Side-chain choices in a minibinder against a Ras-GEF N-terminal domain

A surface that mixes aromatic and aliphatic side chains with lysines and small polar groups poses a chemical problem: a binder must cover the greasy parts without stripping water from polar groups that it cannot partner. Here that surface belongs to the N-terminal Ras-GEF domain of Ras guanine nucleotide exchange factor F from Dictyostelium discoideum, and the binder is a helical protein of 94 residues. All structures and binding effects are computed, not measured, and may be mistaken.

Target sequence: NKVQIKAATFNKLIHYLAPKEKAFDPNFLKVFLYTHSSFTTSEKLLKKLIQRYQVPNSNANEPKYKSEVVEPVRQRVVDVLKYWVDKCPWDFNAGPTSSVLVATLNNFIDGSLTRDGNSNIKKLRELKKKLQ

Starting binder: SSDEAFKRELEEAAKEGEFIGVVLFALFSPRSMEIVAEFVRRSGPEFAVRFREMAILVLKAAKRAGDEELLQVVRDFAKEAGLMTEEEIDEALR

Modelled complex:
Amino acid sequence: NKVQIKAATFNKLIHYLAPKEKAFDPNFLKVFLYTHSSFTTSEKLLKKLIQRYQVPNSNANEPKYKSEVVEPVRQRVVDVLKYWVDKCPWDFNAGPTSSVLVATLNNFIDGSLTRDGNSNIKKLRELKKKLQ
Amino acid sequence: SSDEAFKRELEEAAKEGEFIGVVLFALFSPRSMEIVAEFVRRSGPEFAVRFREMAILVLKAAKRAGDEELLQVVRDFAKEAGLMTEEEIDEALR
């Protein structure tokens, strides 16, 4: 049986996973990832993390906003994805939807690697290698 | 203060009936565990059931992952918050 969760609560949890101003809490992240299949799907979780990576662009060209909000949030999303692949490999290696999940993540990585000025190139390459 | 912020989150969870976020935050804070325990005592059995359901969910997930350290943390949370006895935890994990 799945636990029902409202979209607003789920969005709030995504912001806690990849916050603007704090390092992520590995204990919170671990428990969230272990339990997420009880209230969402891995595909929905991945889509929300990718959306978080895109950070709203209204102030994206302001140097202070870019350095204080955009870049830290992007780094935290990549760190969360690396942690997910490392600590919950079963989401990516087993089950009927794992191939779709891996494909979605690879498409995100490839798209992100082709962007000019991407500060996460090394981390994204490492993540891609872990996916094989 | 951080206590008052957490109490507001707990009241919001009670209104919405969605406790997973507050459970996840409480697992690693003895102070937050105390606040949850007090809330459970005041608010009646329906909220205790919902917190217990979330604790069972996290217990089972920790066991499936083979994460013994987390399993112990969640056991301690469930007992200290008054949600489950040791015997009830053992039965849920059978």

Each variant is made from the running best and compared with it. Mutations always refer to the binder.

The first variant is M54F/L57Q, in helix 4, where M54 touches target V3 and L57 rests on target T35 and S38. Predicted binding is far weaker. F54 lies against target F39, Q57 hydrogen-bonds to target S38, and binder D67 loses its hold on target Y34. The new hydrogen bond may be poor compensation for leucine's packing, though either mutation could be responsible.

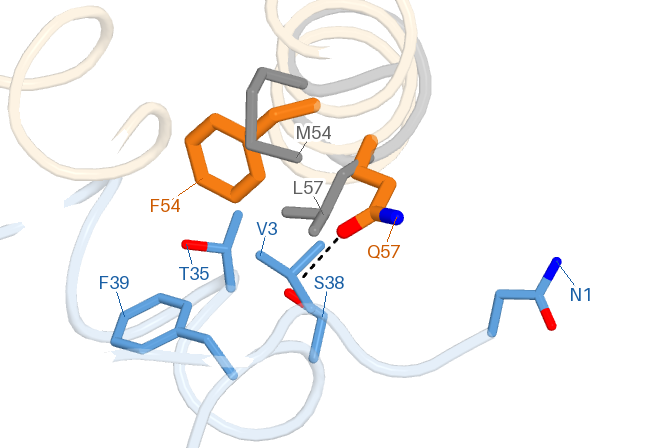
L57Q and M54F near target V3, T35, S38 and F39, with old side chains gray, new ones orange and target residues blue. Only one of the repeated predictions is pictured each time, with dashes for its possible hydrogen bonds; the text goes by what most predictions agree on, which may be fewer bonds.

M54L/L70P changes the methionine beside target V3 and a helix 5 leucine that covers target K30, V31 and Y34. It is probably inferior by the score. L54 still meets V3, but P70 keeps only K30, and several helix 4 contacts disappear. Proline offers less reach and no backbone NH, so it may disturb both packing and helix.

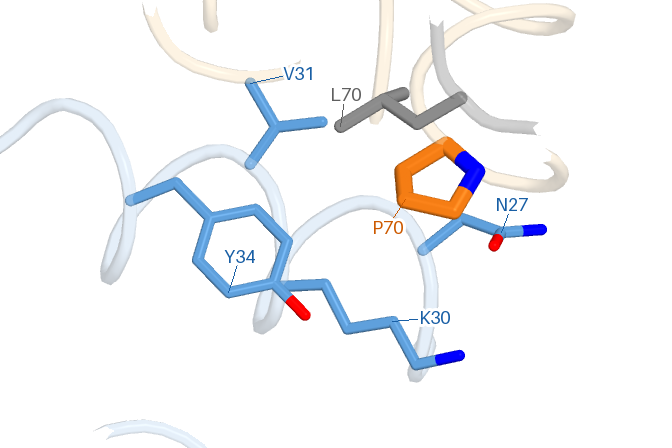
L70P beside target N27, K30, V31 and Y34.

V58T alters a helix 4 valine that sits against target V31. Predicted binding becomes much weaker. The binder shifts, and T58 only grazes target V31 and T35. Threonine has nearly the shape of valine, so the likely cost is a hydroxyl left without a good partner where a methyl group used to pack.

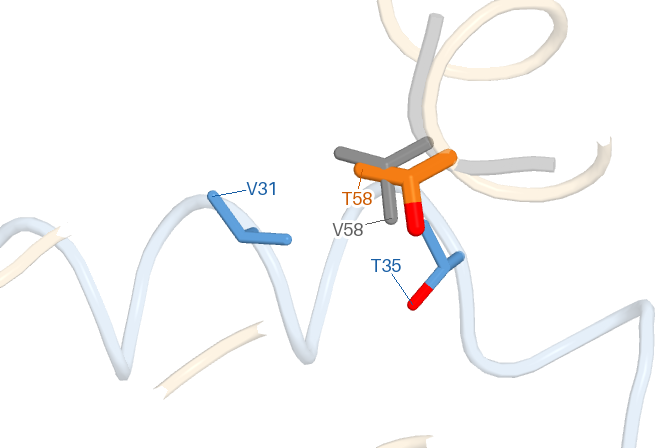
V58T with target V31 and T35.

In M54I/L70D, the residues replaced are again those facing target V3 and the target patch of K30, V31 and Y34. The variant is far inferior by the score. No reliable complex emerges, so there are no contacts to interpret. A carboxylate against V31 would plausibly be costly, but its effect cannot be separated from that of M54I.

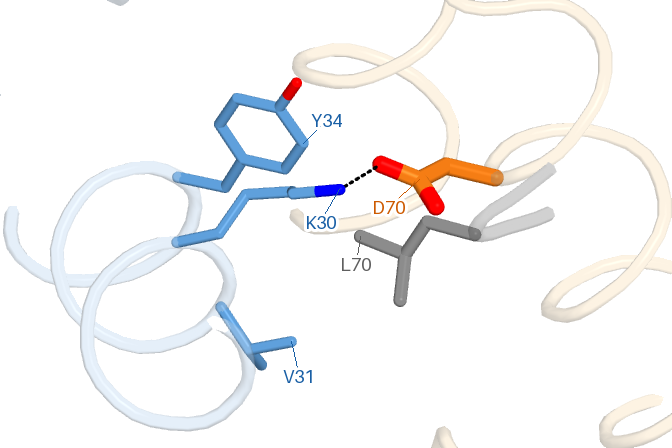
L70D and target K30, V31 and Y34.

F25W/A61M enlarges F25 in helix 2, which contacts target Y16, and A61 in helix 4, which contacts target Y34. Predicted binding is far weaker, and the binder's placement is uncertain. Crowding at either site is a reasonable guess.

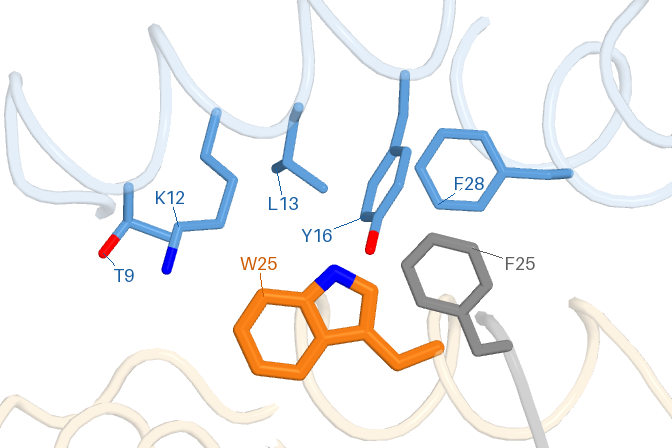
F25W among target T9, K12, L13, Y16 and F28.

V58H returns to the valine facing target V31. The result is about level by the score, and the start remains the running best. H58 keeps V31 and reaches target T35. Some polarity is therefore acceptable here, perhaps because a flat ring can preserve packing that threonine loses.

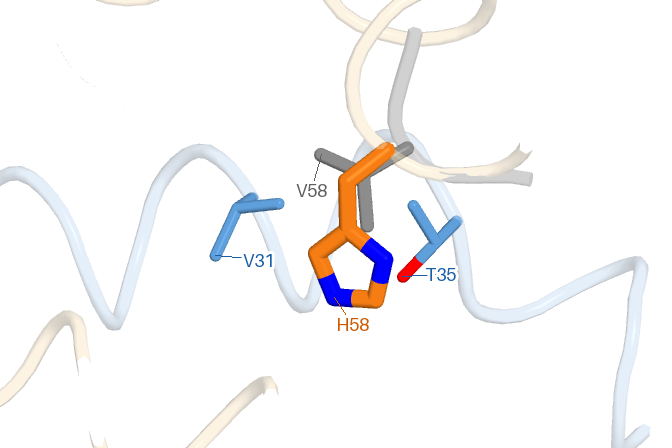
V58H next to target V31 and T35.

F28L/A48K changes binder F28, which lies on target N27 and V31, and A48, which has no lasting target contact. Predicted binding is stronger, and both mutations enter the running best. Binder L28 settles against target Y16 and F28, and binder L27 also gains target F28. The smaller side chain seems to fit this aromatic patch better. Since K48 makes no steady contact, F28L is the likelier cause, although it is not tested alone.

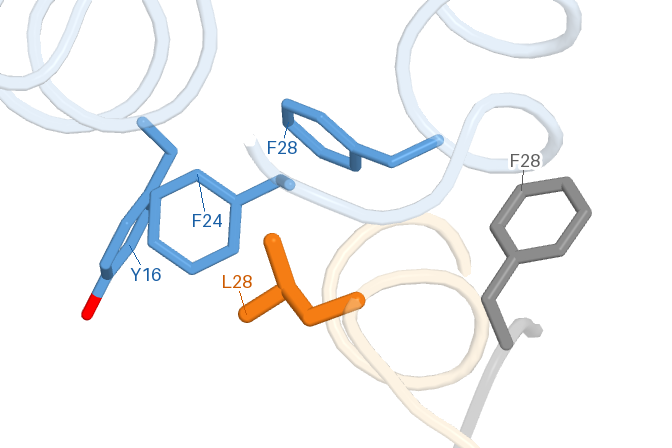
F28L with target Y16, F24 and F28, the old binder superimposed on the new pose.

G21Y adds a ring at a helix 2 glycine that does not consistently touch the target. Predicted binding is essentially unchanged, and the mutation is not kept. Y21 reaches target T9 and L13, while packing is lost between binder E9 and target K12 and between binder L24 and target F32. The gains and losses may cancel.

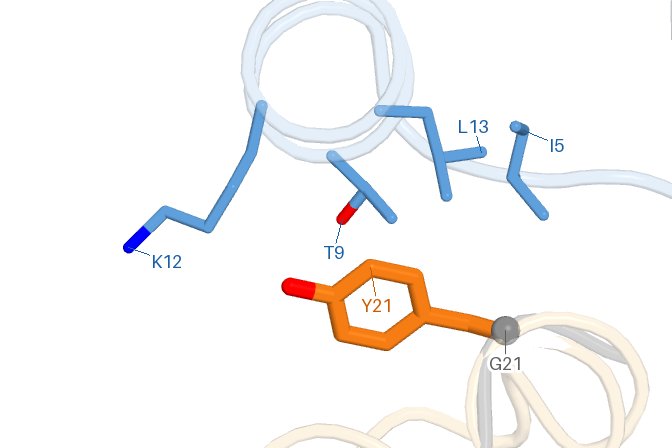
G21Y near target I5, T9, K12 and L13.

Next comes E9L/I20T. In helix 1, E9 forms a salt bridge with target K12 and a hydrogen bond to target Y16, while I20 in helix 2 contacts target V3 and F39. The pair is far inferior by the score and yields no trustworthy pose. Removing a charge pair while making a hydrophobic contact more polar could harm both sites.

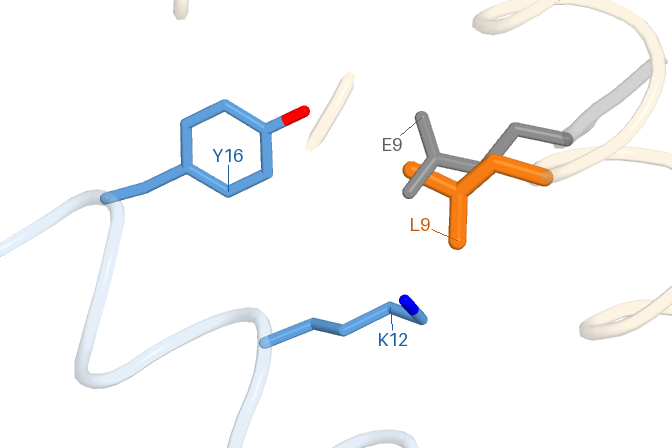
E9L with target K12 and Y16.

E18Y/V58Y replaces a loop glutamate that hydrogen-bonds to target T9 and the backbone of target K6, along with the valine on target V31. Predicted binding is much weaker. Y18 lies across target I5, T9 and L13 without those bonds, and Y58 touches target V31 and T35. Binder L24 and M54 lose target F39 and V3, respectively. Lost polar anchoring, added bulk or both may be to blame.

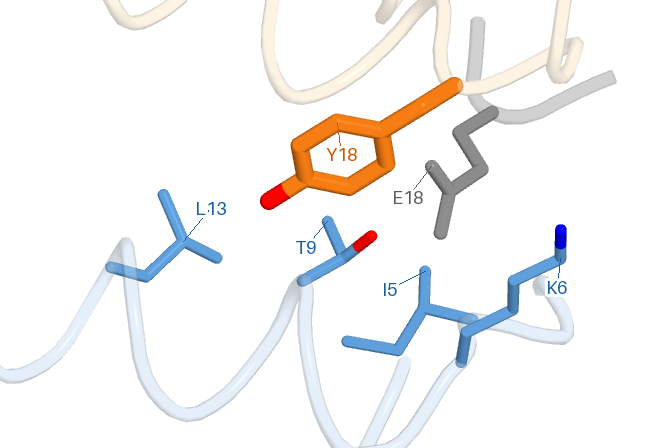
E18Y beside target I5, K6, T9 and L13.

L28F/L57Y puts rings in place of L28, on target Y16 and F28, and L57, on target T35 and S38. By the score it is far inferior. Both rings keep those partners, binder F28 adds target D25, and Y57 hydrogen-bonds to S38. Meanwhile target K12 trades its salt bridge from binder E9 to E12. Reversing F28L may contribute, but the contacts do not readily explain so large a drop.

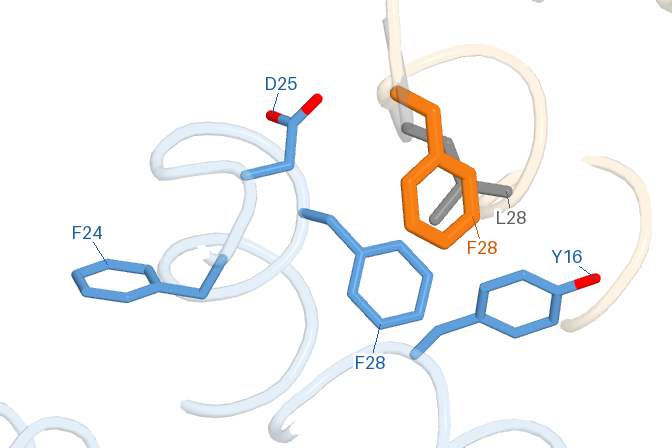
L28F among target Y16, F24, D25 and F28.

E9L/I20L changes the glutamate paired with target K12 and Y16 and the isoleucine on target V3 and F39. Predicted binding is far weaker. L9 scarcely reaches either partner, whereas L20 keeps both and adds target I5. This points to the loss of the glutamate's salt bridge and hydrogen bond.

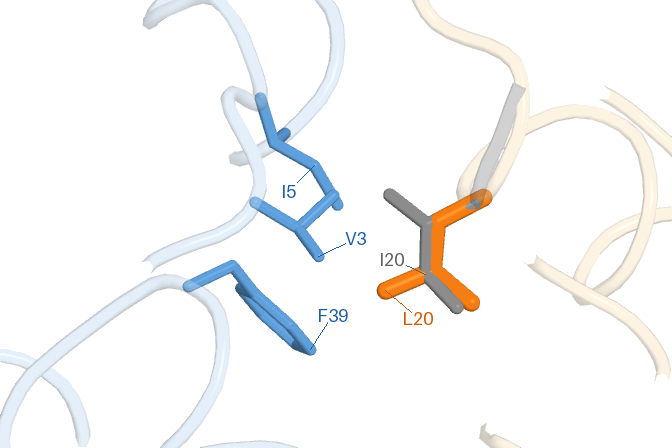
I20L with target V3, I5 and F39.

G21Y/L27F combines tyrosine at the non-contacting glycine with a change to L27, which touches target N27, F28 and V31. The variant is slightly superior by the score and becomes the running best. Y21 again covers target T9 and L13. F27 retains the leucine's partners and gains a main-chain hydrogen bond with target F28. Because G21Y alone is neutral, the benefit presumably comes from L27F or the combination, perhaps through closer seating of helix 2.

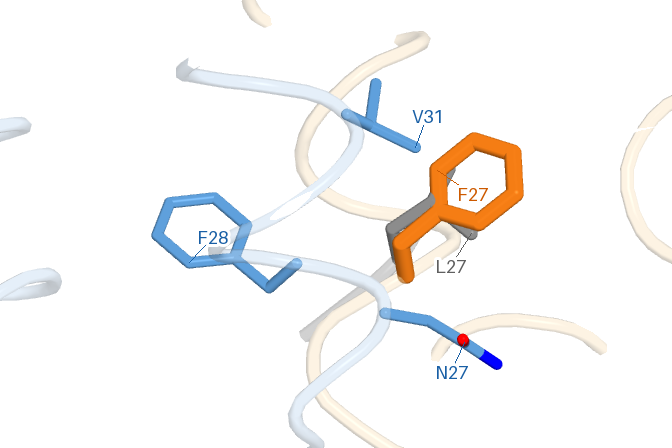
L27F against target N27, F28 and V31.

I20L is now made alone, at the position facing target V3 and F39. Predicted binding stays about the same, so isoleucine is retained. L20 holds both contacts, although binder L24 loses some packing. Either isomer appears to serve, which strengthens the case that E9L causes the drop in E9L/I20L.

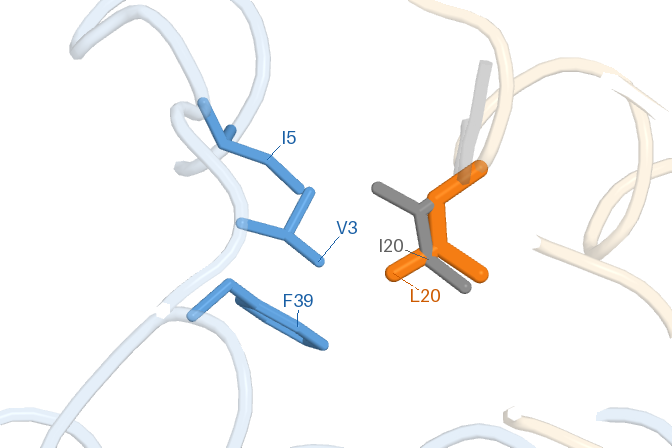
I20L beside target V3, I5 and F39.

I20Y/F27T changes that same isoleucine and the phenylalanine spanning target N27, F28 and V31. It proves far inferior by the score. Y20 leaves target V3 for I5, L13 and F32, keeps F39 and hydrogen-bonds to T35. Binder T27 holds only target V31, and binder E18 loses its bond to the target K6 backbone. The tyrosine may displace its neighbors while threonine leaves surface uncovered.

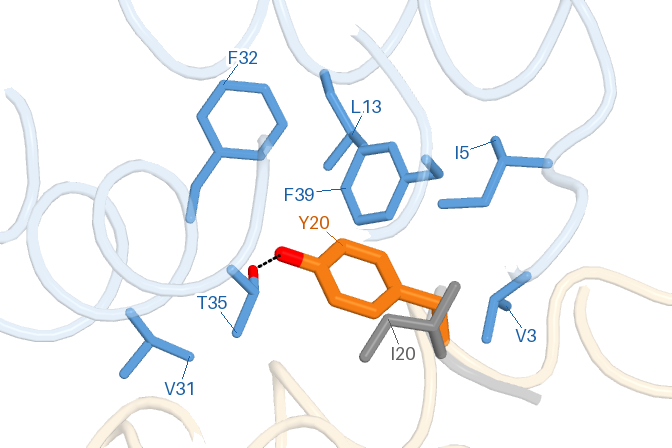
I20Y among target V3, I5, L13, F32, T35 and F39.

F25L trims the ring that rests on target Y16. Predicted binding is slightly stronger, and the mutation joins the running best. L25 touches the same tyrosine, so the contacts do not explain the gain. Leucine may simply fit there more easily.

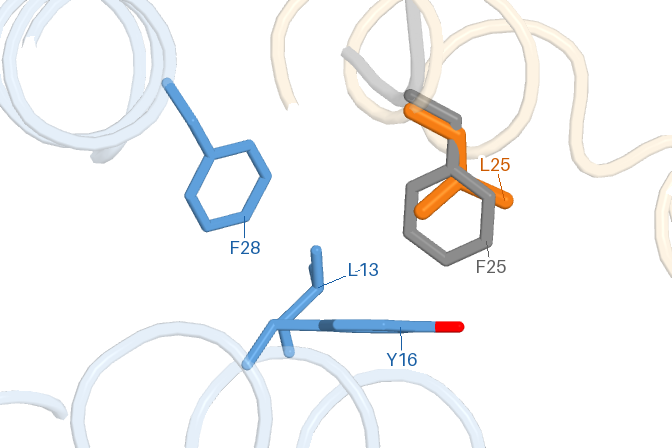
F25L near target L13, Y16 and F28.

Y21W/V58M enlarges Y21, now on target T9, L13 and Y16, and V58, now on target V31 and T35. Predicted binding is weaker. W21 adds target K12, but M58 loses T35, and binder L28 loses target F24 and its main-chain bond with target D25. One or both larger side chains may unseat neighboring contacts.

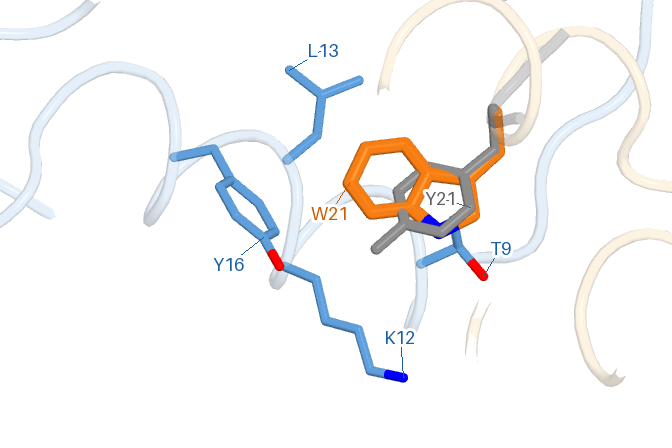
Y21W with target T9, K12, L13 and Y16.

The overall best design carries G21Y/F25L/L27F/F28L/A48K. It is far superior to the start by the score, and its interface is predicted with confidence.

Final binder: SSDEAFKRELEEAAKEGEFIYVVLLAFLSPRSMEIVAEFVRRSGPEFKVRFREMAILVLKAAKRAGDEELLQVVRDFAKEAGLMTEEEIDEALR

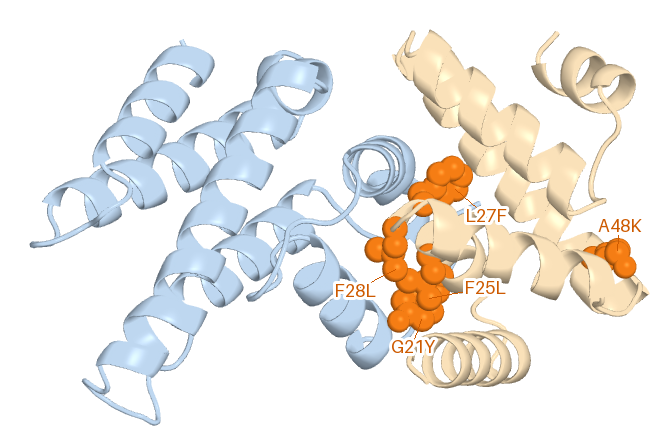
The whole final complex, with the target pale blue, the binder pale orange and side chains that differ from the start as orange spheres.

For this target, the predictions favor a hydrophobic helix 2 with carefully sized side chains. That means leucines at binder positions 25 and 28 against target Y16, isoleucine or leucine at 20 against target V3 and F39, and L24 across target L13, V31, F32 and F39. Tyrosine at 21 together with phenylalanine at 27 adds a little. In helices 4 and 5, the favored design keeps M54, L57, V58, A61, A65 and L70, a nonpolar face lying mainly along target V31, Y34 and T35, with histidine tolerated at 58.

Around this core it keeps acidic partners: binder E9 for target K12, E16 for target K6, E18 for target K6 and T9, and D67 for target K30 and Y34. Of these, E9 has the clearest support, while E16 and D67 are never varied. The predictions argue against threonine at 58 and leucine at 9. Less certainly, since the mutations come in pairs, they disfavor proline or aspartate at 70, replacing L57, and extra bulk at 18, 20 or 61. New contacts alone are a poor guide, because they often come at the expense of a neighbor's.